The target is a histidine kinase/HSP90-like ATPase domain-containing protein from Actinomycetes.

Target sequence, possibly a single domain: MDAGLPTARPPRGFVLVREWVIDTTHELSVLRGGLQGELSAIGVPLQEMHSVANDMVLVASELATNALKHGVPPTIVRLLRERETYLLDVADHDVSTTPRIAGGRAAGEGGFGLQIARRLALDVGWYTTETTKHVWARFPVSLPR

Starting minibinder: MISKFEEILKKLYEKFGDDPDYESYKKLLMYLKRKFSSPEDDEILASVAENVFWILEEKEKNQ

Predicted complex (target, then binder):
């Protein structure tokens, strides 16, 4: 069975923490700083938070950059939380094409962002609505004991 | 034999080393290299580095 991403909605129970609308590369900087700020505010152990925070920033940046380069605006990034997990959801308005996950990497079409997410996240999926296409990734956040 | 990632990293420094956002992007790229350190990962690393290059180019064009 090939390692393509499943078409799936994210698990239920996640509550929106913050949303970014990405129209230019400036907002990519705002996204990175905002994510770092949100993760830092929860007070997780420095080494564990540092690693997970960097994973989330990297995945969000790549998915949003690829959406900005190749998708249909606006690009919307959401950070959601459910207990000790976070979820990133990156959306754009390109519902006319599906991610090219069958048969390998699709350079310049978001394929590498999905591969990065799959390597770093707990799980990854994608889904569409009538007007949006979403890629999501779920990450653990360890709390101090 | 030369890594594509390393080639792009050199170009990035040469053209954008003085950009205020350069150090932030460099840190992300070096973090990625630590996580994706196999020779087979070079294509992934190069793709991300090309995205960083594009971001900084777009910033310059708009200002």

All structures and effects on binding described here are computed predictions, untested by experiment.

Q: How does the starting binder fare with the swaps D21N and F36D?

A: The pair is expected to hurt binding badly. Binder Phe36 rests against target Ile116, Arg119 and Leu120, whereas Asp36 finds no lasting partner. Binder Asp21 only grazes target Ser29, but Asn21 hydrogen-bonds to the backbone of target His50, with the whole binder sitting differently. Either swap could contribute to that shift.

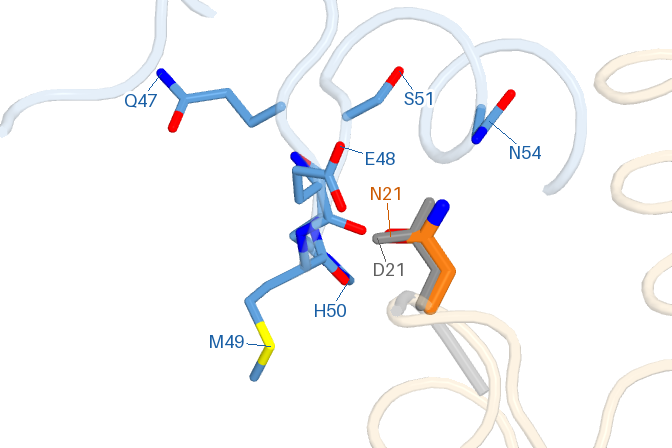
D21N near target His50, with the old binder overlaid on the new pose, the old side chain gray, the new one orange and target residues blue. Only one of the repeated predictions is pictured each time, with dashes for its possible hydrogen bonds; a bond that most other predictions lack is treated as absent in the text.

Q: What does F36D do alone?

A: It is expected to hurt, though less than the pair. Binder Asp36 forms a salt bridge with target Arg119 but gives up the ring's contacts with target Ile116 and Leu120. An ion pair apparently cannot make up for uncovering this hydrophobic patch. The starting binder remains the best design so far.

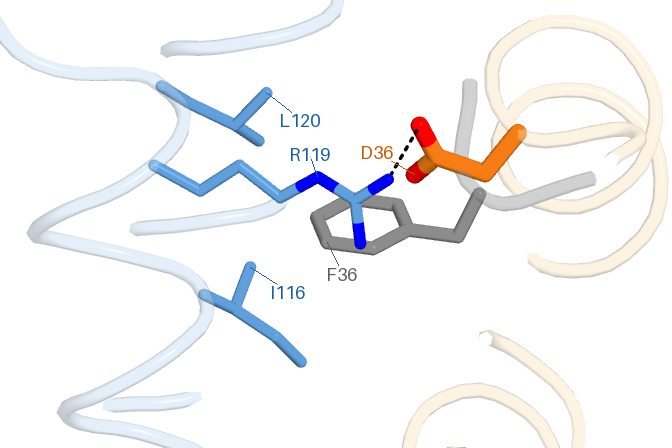
F36D beside target Ile116, Arg119 and Leu120.

Q: What happens in the mutant carrying D41Y and N51S?

A: These swaps are expected to hurt. Binder Tyr41 leans on target Arg119 but lacks the charge for the aspartate's salt bridge. Binder Asn51 touches target Thr65 and hydrogen-bonds to Glu62, Asn66 and Lys69, while the shorter serine keeps only the Glu62 bond. Either loss may outweigh the packing gained elsewhere, and neither swap is kept.

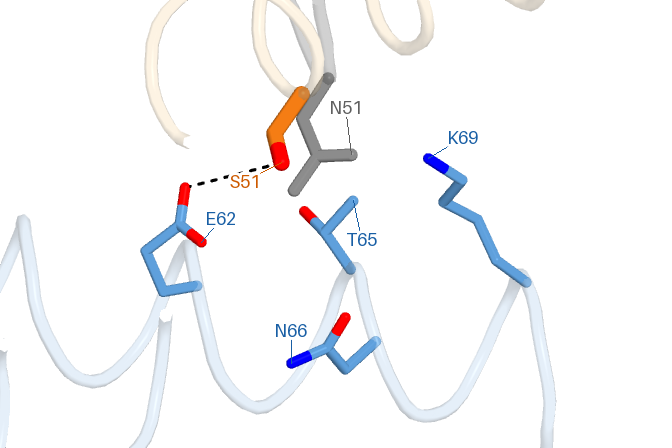
N51S among target Glu62, Thr65, Asn66 and Lys69.

Q: What is the effect of K59N?

A: This swap is expected to help, and the mutant becomes the best design so far. Near the end of binder helix 3, Lys59 hardly meets target Thr25. Asparagine settles against target Thr25 and His26, hydrogen-bonding to both, partly through backbone atoms. Its short amide, which can both donate and accept hydrogen bonds, seems to suit this polar spot better than a long, flexible lysine.

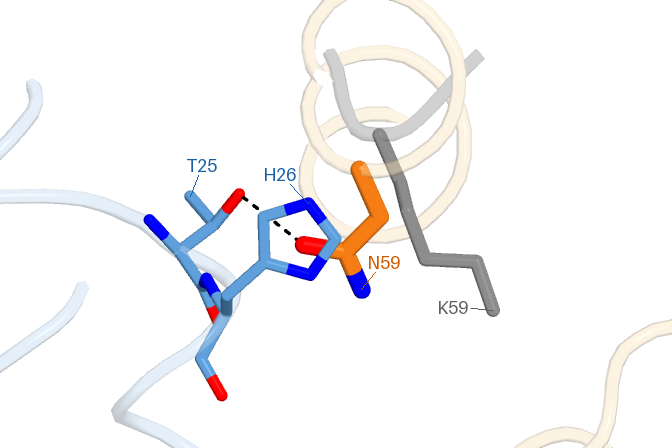
K59N beside target Thr25 and His26.

Q: With K59N in place, what do N51Q and I55F do?

A: Together they are expected to hurt severely. Beforehand, binder Asn51 hydrogen-bonds to target Glu62 and Lys69, and binder Ile55 sits against target Thr25, Leu28 and Thr65. Enlarging both residues, a helical turn apart, might crowd the interface, but the mutant cannot be placed reliably on the target, so its contacts are unknown.

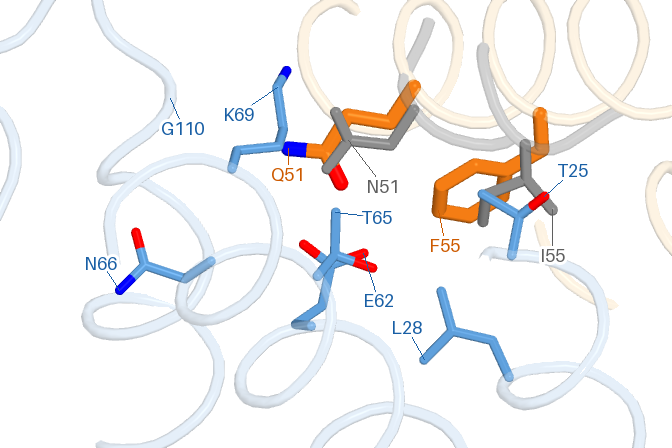
I55F and N51Q with target Thr25, Leu28, Glu62, Thr65 and Lys69.

Q: How about I55L?

A: It is expected to hurt. Binder Leu55 meets the same target residues as isoleucine: Thr25, Leu28 and Thr65. However, nearby binder Asn59 loses its packing against target Thr25 and its hydrogen bonds to His26. Moving a side chain's branch point may be enough to unsettle the next turn of the helix.

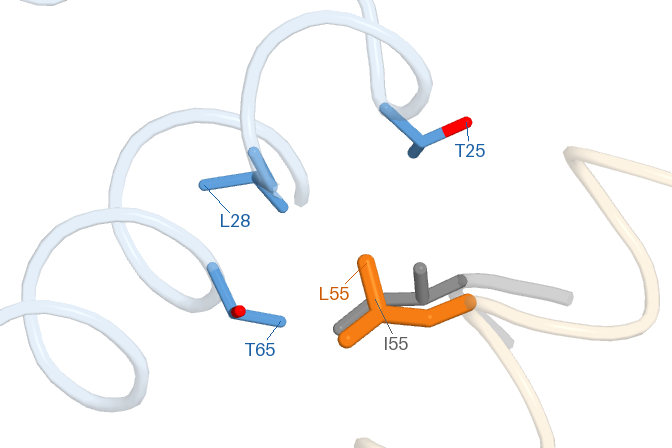
I55L against target Thr25, Leu28 and Thr65.

Q: What follows from E58F in binder helix 3?

A: Phenylalanine here is expected to hurt. Both old and new side chains lie against target Thr25, so the ring gains no new partner, while binder Asn59 loses the hydrogen bond from its backbone to target His26. That disturbance may explain the cost. K59N is still the only swap retained.

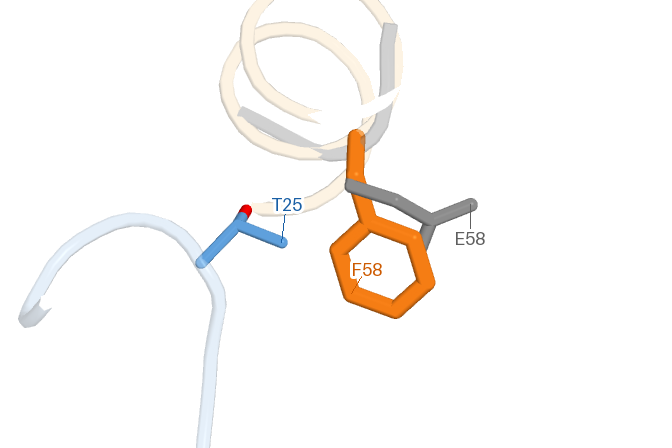
E58F next to target Thr25.

Q: How does a mutant with M1S and I55T compare?

A: The combination is expected to help, and both swaps join the best design so far. Binder residue 1 makes no persistent target contact as methionine or serine. Binder Thr55 stays against target Thr25 but lets go of Leu28 and Thr65, so the contacts do not explain the gain. Threonine's smaller, still beta-branched shape might fit well, though neither swap can be credited alone.

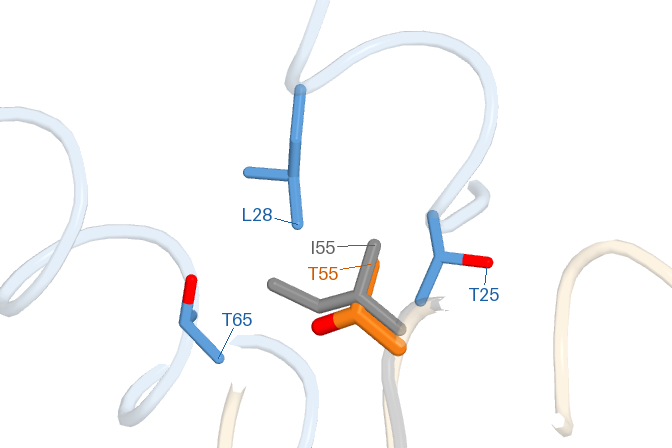
I55T with target Thr25, Leu28 and Thr65.

Q: What does V48R do to this updated binder?

A: It is expected to make little difference and is not kept. Binder Val48 rests against target Glu62. Arginine adds a salt bridge there, touches target Ile116 and hydrogen-bonds to the backbone of target Glu109. Meanwhile, binder Asn51 loses its hold on target Glu62, Thr65 and Asn66, so gains and losses plausibly cancel.

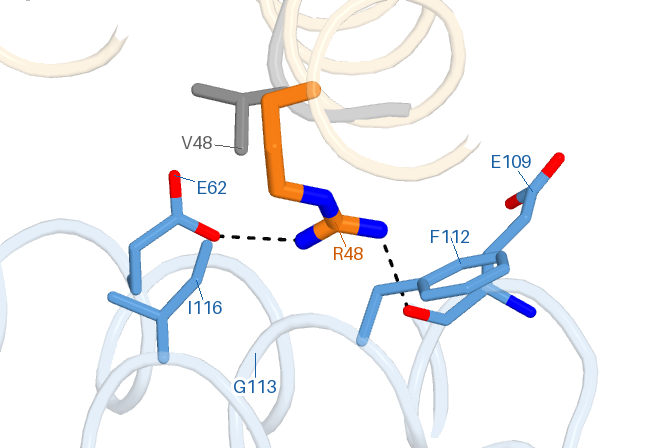
V48R near target Glu62, Glu109 and Ile116.

Q: What if S47N is combined with T55F?

A: This mutant is expected to hurt binding greatly. Binder residue 47 stays against target Phe112. Binder Phe55 reaches target Leu28 as well as Thr25, but binder Asn59 loses its packing with Thr25 and its bond to the target His26 backbone. Binder Tyr31 also leaves target Leu58. Bulk at position 55 is again a suspect, although S47N may contribute.

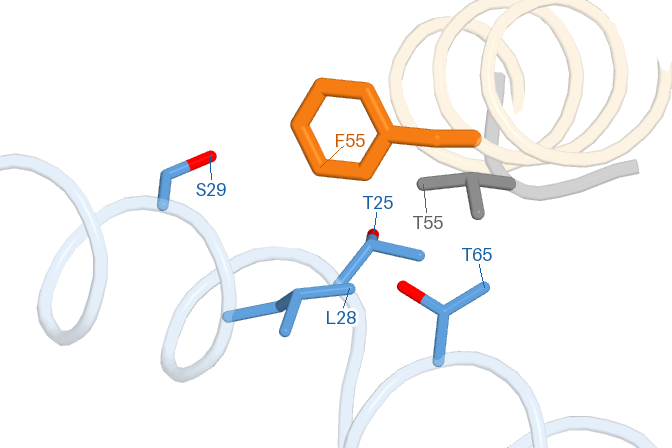
T55F near target Thr25, Leu28, Ser29 and Thr65.

Q: What comes of R34K together with N59K?

A: The two are expected to hurt. Binder Arg34 touches target Met49, a contact that lysine does not maintain. Restoring binder Lys59 removes the hydrogen bonds to target Thr25 and His26. Since the opposite swap alone is predicted to help, N59K probably accounts for at least part of the decline, despite added packing from binder Tyr31 and Lys35.

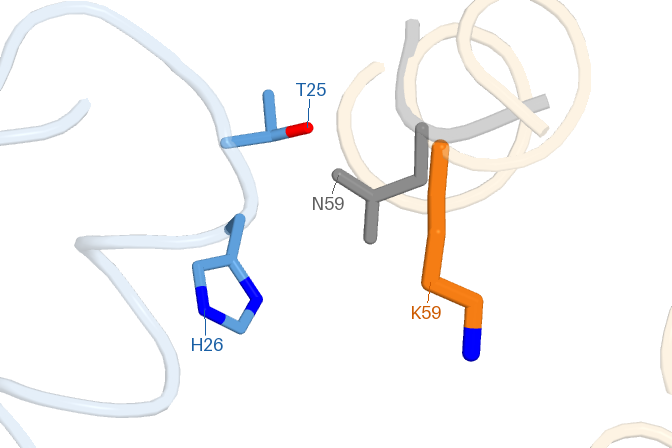
N59K beside target Thr25 and His26.

Q: How does the binder respond to S47W?

A: The swap is expected neither to help nor to hurt appreciably, and serine stays. Binder Trp47 keeps the contact with target Phe112 and extends to Gly113, while binder Asn51 loses hydrogen bonds to target Glu62 and Asn66. There seems to be room for a large ring, but its extra packing may be offset by those lost bonds.

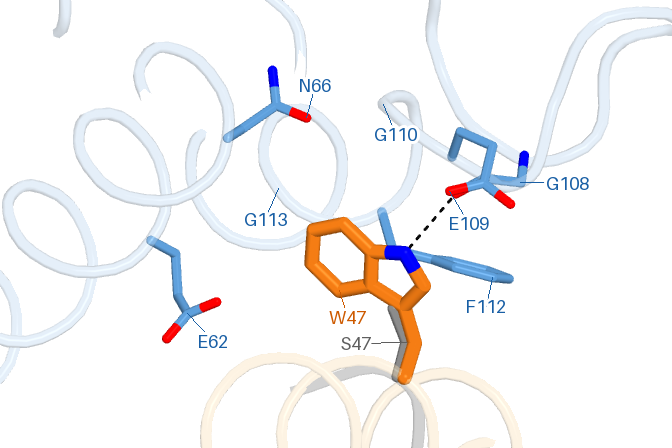
S47W near target Phe112, Gly113, Glu62 and Asn66.

Q: What about D41N plus E58L?

A: Making both swaps is expected to hurt. Binder Asn41 offers target Arg119 a hydrogen bond in place of a salt bridge. Binder Leu58 touches target Thr25 just as glutamate does, and binder Tyr31 slips off target Leu58. Losing the charge pair is a plausible cause, but its effect is not isolated.

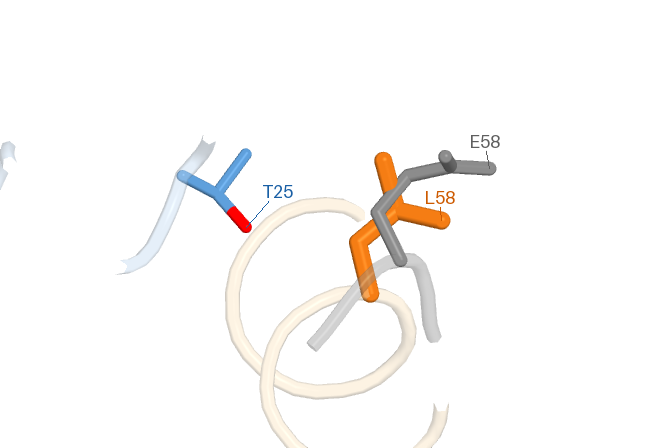
E58L next to target Thr25.

Q: Where do Y25D and N59Y leave the design?

A: They are expected to hurt, so neither is retained. Binder Tyr25 both lies against and hydrogen-bonds to target Arg32, while aspartate substitutes a salt bridge. Binder Tyr59 merely brushes target Thr25 and His26, forfeiting asparagine's hydrogen bonds, and binder Tyr31 loses target Leu58. The new ion pair apparently does not cover these losses.

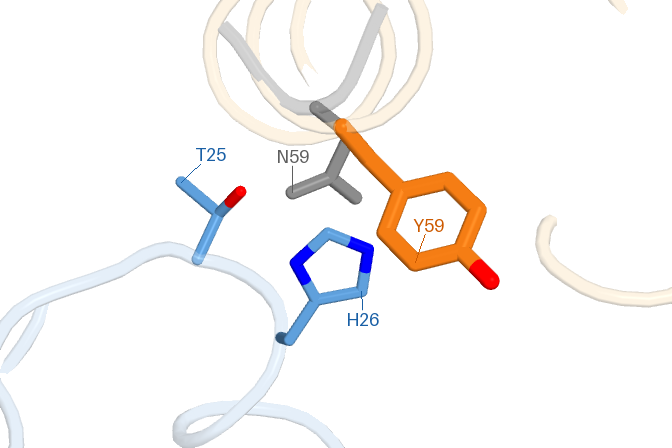
N59Y beside target Thr25 and His26.

Q: What results from L32A with S47G?

A: This pair is expected to help, and both swaps enter the best design so far. In binder helix 2, Ala32 keeps leucine's contact with target Leu58, while in helix 3, Gly47 only skims target Phe112, where serine sat more closely. Binder Leu28 gains contact with target Arg32 as binder Tyr31 loses target Leu58. Smaller side chains may let the helices settle differently, but the contacts give no clear explanation or credit to either swap.

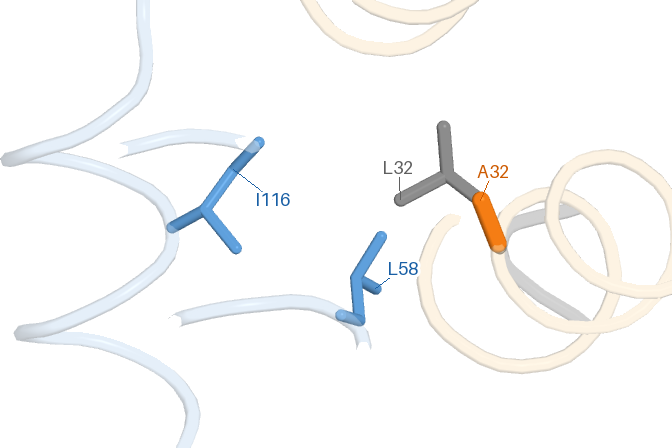
L32A with target Leu58 and Ile116.

Q: On that background, what do E43Y and N51D do?

A: They are expected to leave binding about the same and are not carried forward. Binder Tyr43 keeps glutamate's contact with target Phe112 and adds packing and a hydrogen bond with Gln115, though binder Ile44 loses Phe112. Binder Asp51 trades asparagine's hydrogen bonds for a salt bridge with target Lys69, but sits near the like charge of target Glu62. Favorable and unfavorable changes may balance.

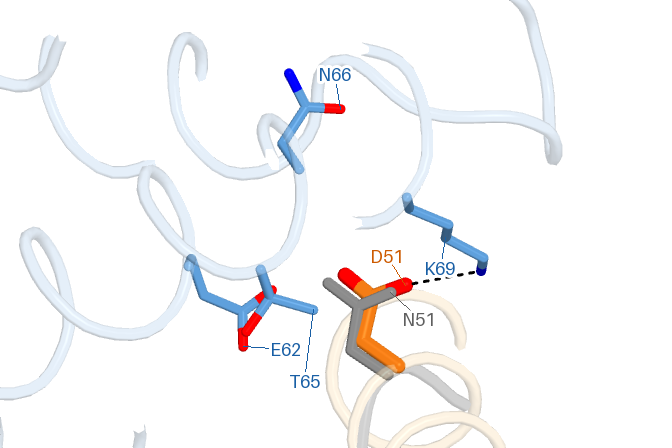
N51D among target Glu62, Thr65, Asn66 and Lys69.

Q: What is the effect of L28A in binder helix 2?

A: Little change is expected, and leucine stays. Binder Leu28 lies against target Arg32 and Leu58, whereas alanine has no consistent partner. Those contacts seem to contribute little overall, showing that a residue can touch the target without being essential.

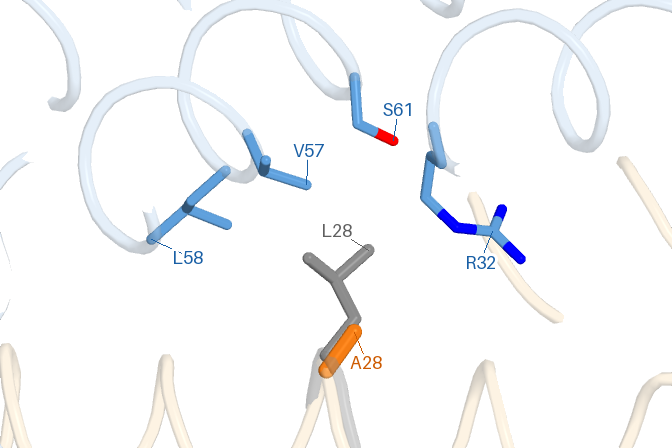
L28A near target Arg32, Val57, Leu58 and Ser61.

The best design overall carries M1S, L32A, S47G, I55T and K59N. Together these swaps are expected to help greatly relative to the start, and the interface is modeled with confidence.

Final sequence: SISKFEEILKKLYEKFGDDPDYESYKKLLMYAKRKFSSPEDDEILAGVAENVFWTLEENEKNQ

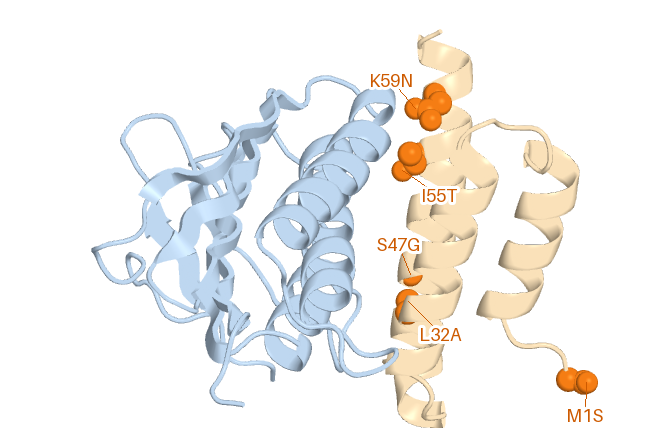
The final complex, with the target pale blue, the binder pale orange and side chains that differ from the start as orange spheres.

For this target, the predictions favor a hydrophobic side chain such as phenylalanine at binder position 36, covering target Ile116 and Leu120, and asparagine at 59, hydrogen-bonding to target Thr25 and His26. Single swaps support both choices. Paired swaps suggest, less firmly, an acidic residue at 41 facing target Arg119, asparagine or possibly aspartate at 51 near target Lys69, compact threonine at 55, and small residues at 32 and 47, although 47 also tolerates tryptophan.

The modeled interface also uses binder Tyr25 against target Arg32, binder Tyr31 and Lys35 against target Asp55, binder Ile44 against target Phe112 and Ile116, and binder Trp54 against target Thr65 and Leu68, though none is varied on its own. The predictions argue against aspartate at 36, leucine at 55, phenylalanine at 58 and probably at 55, and changes that pull binder Asn59 away from its partners.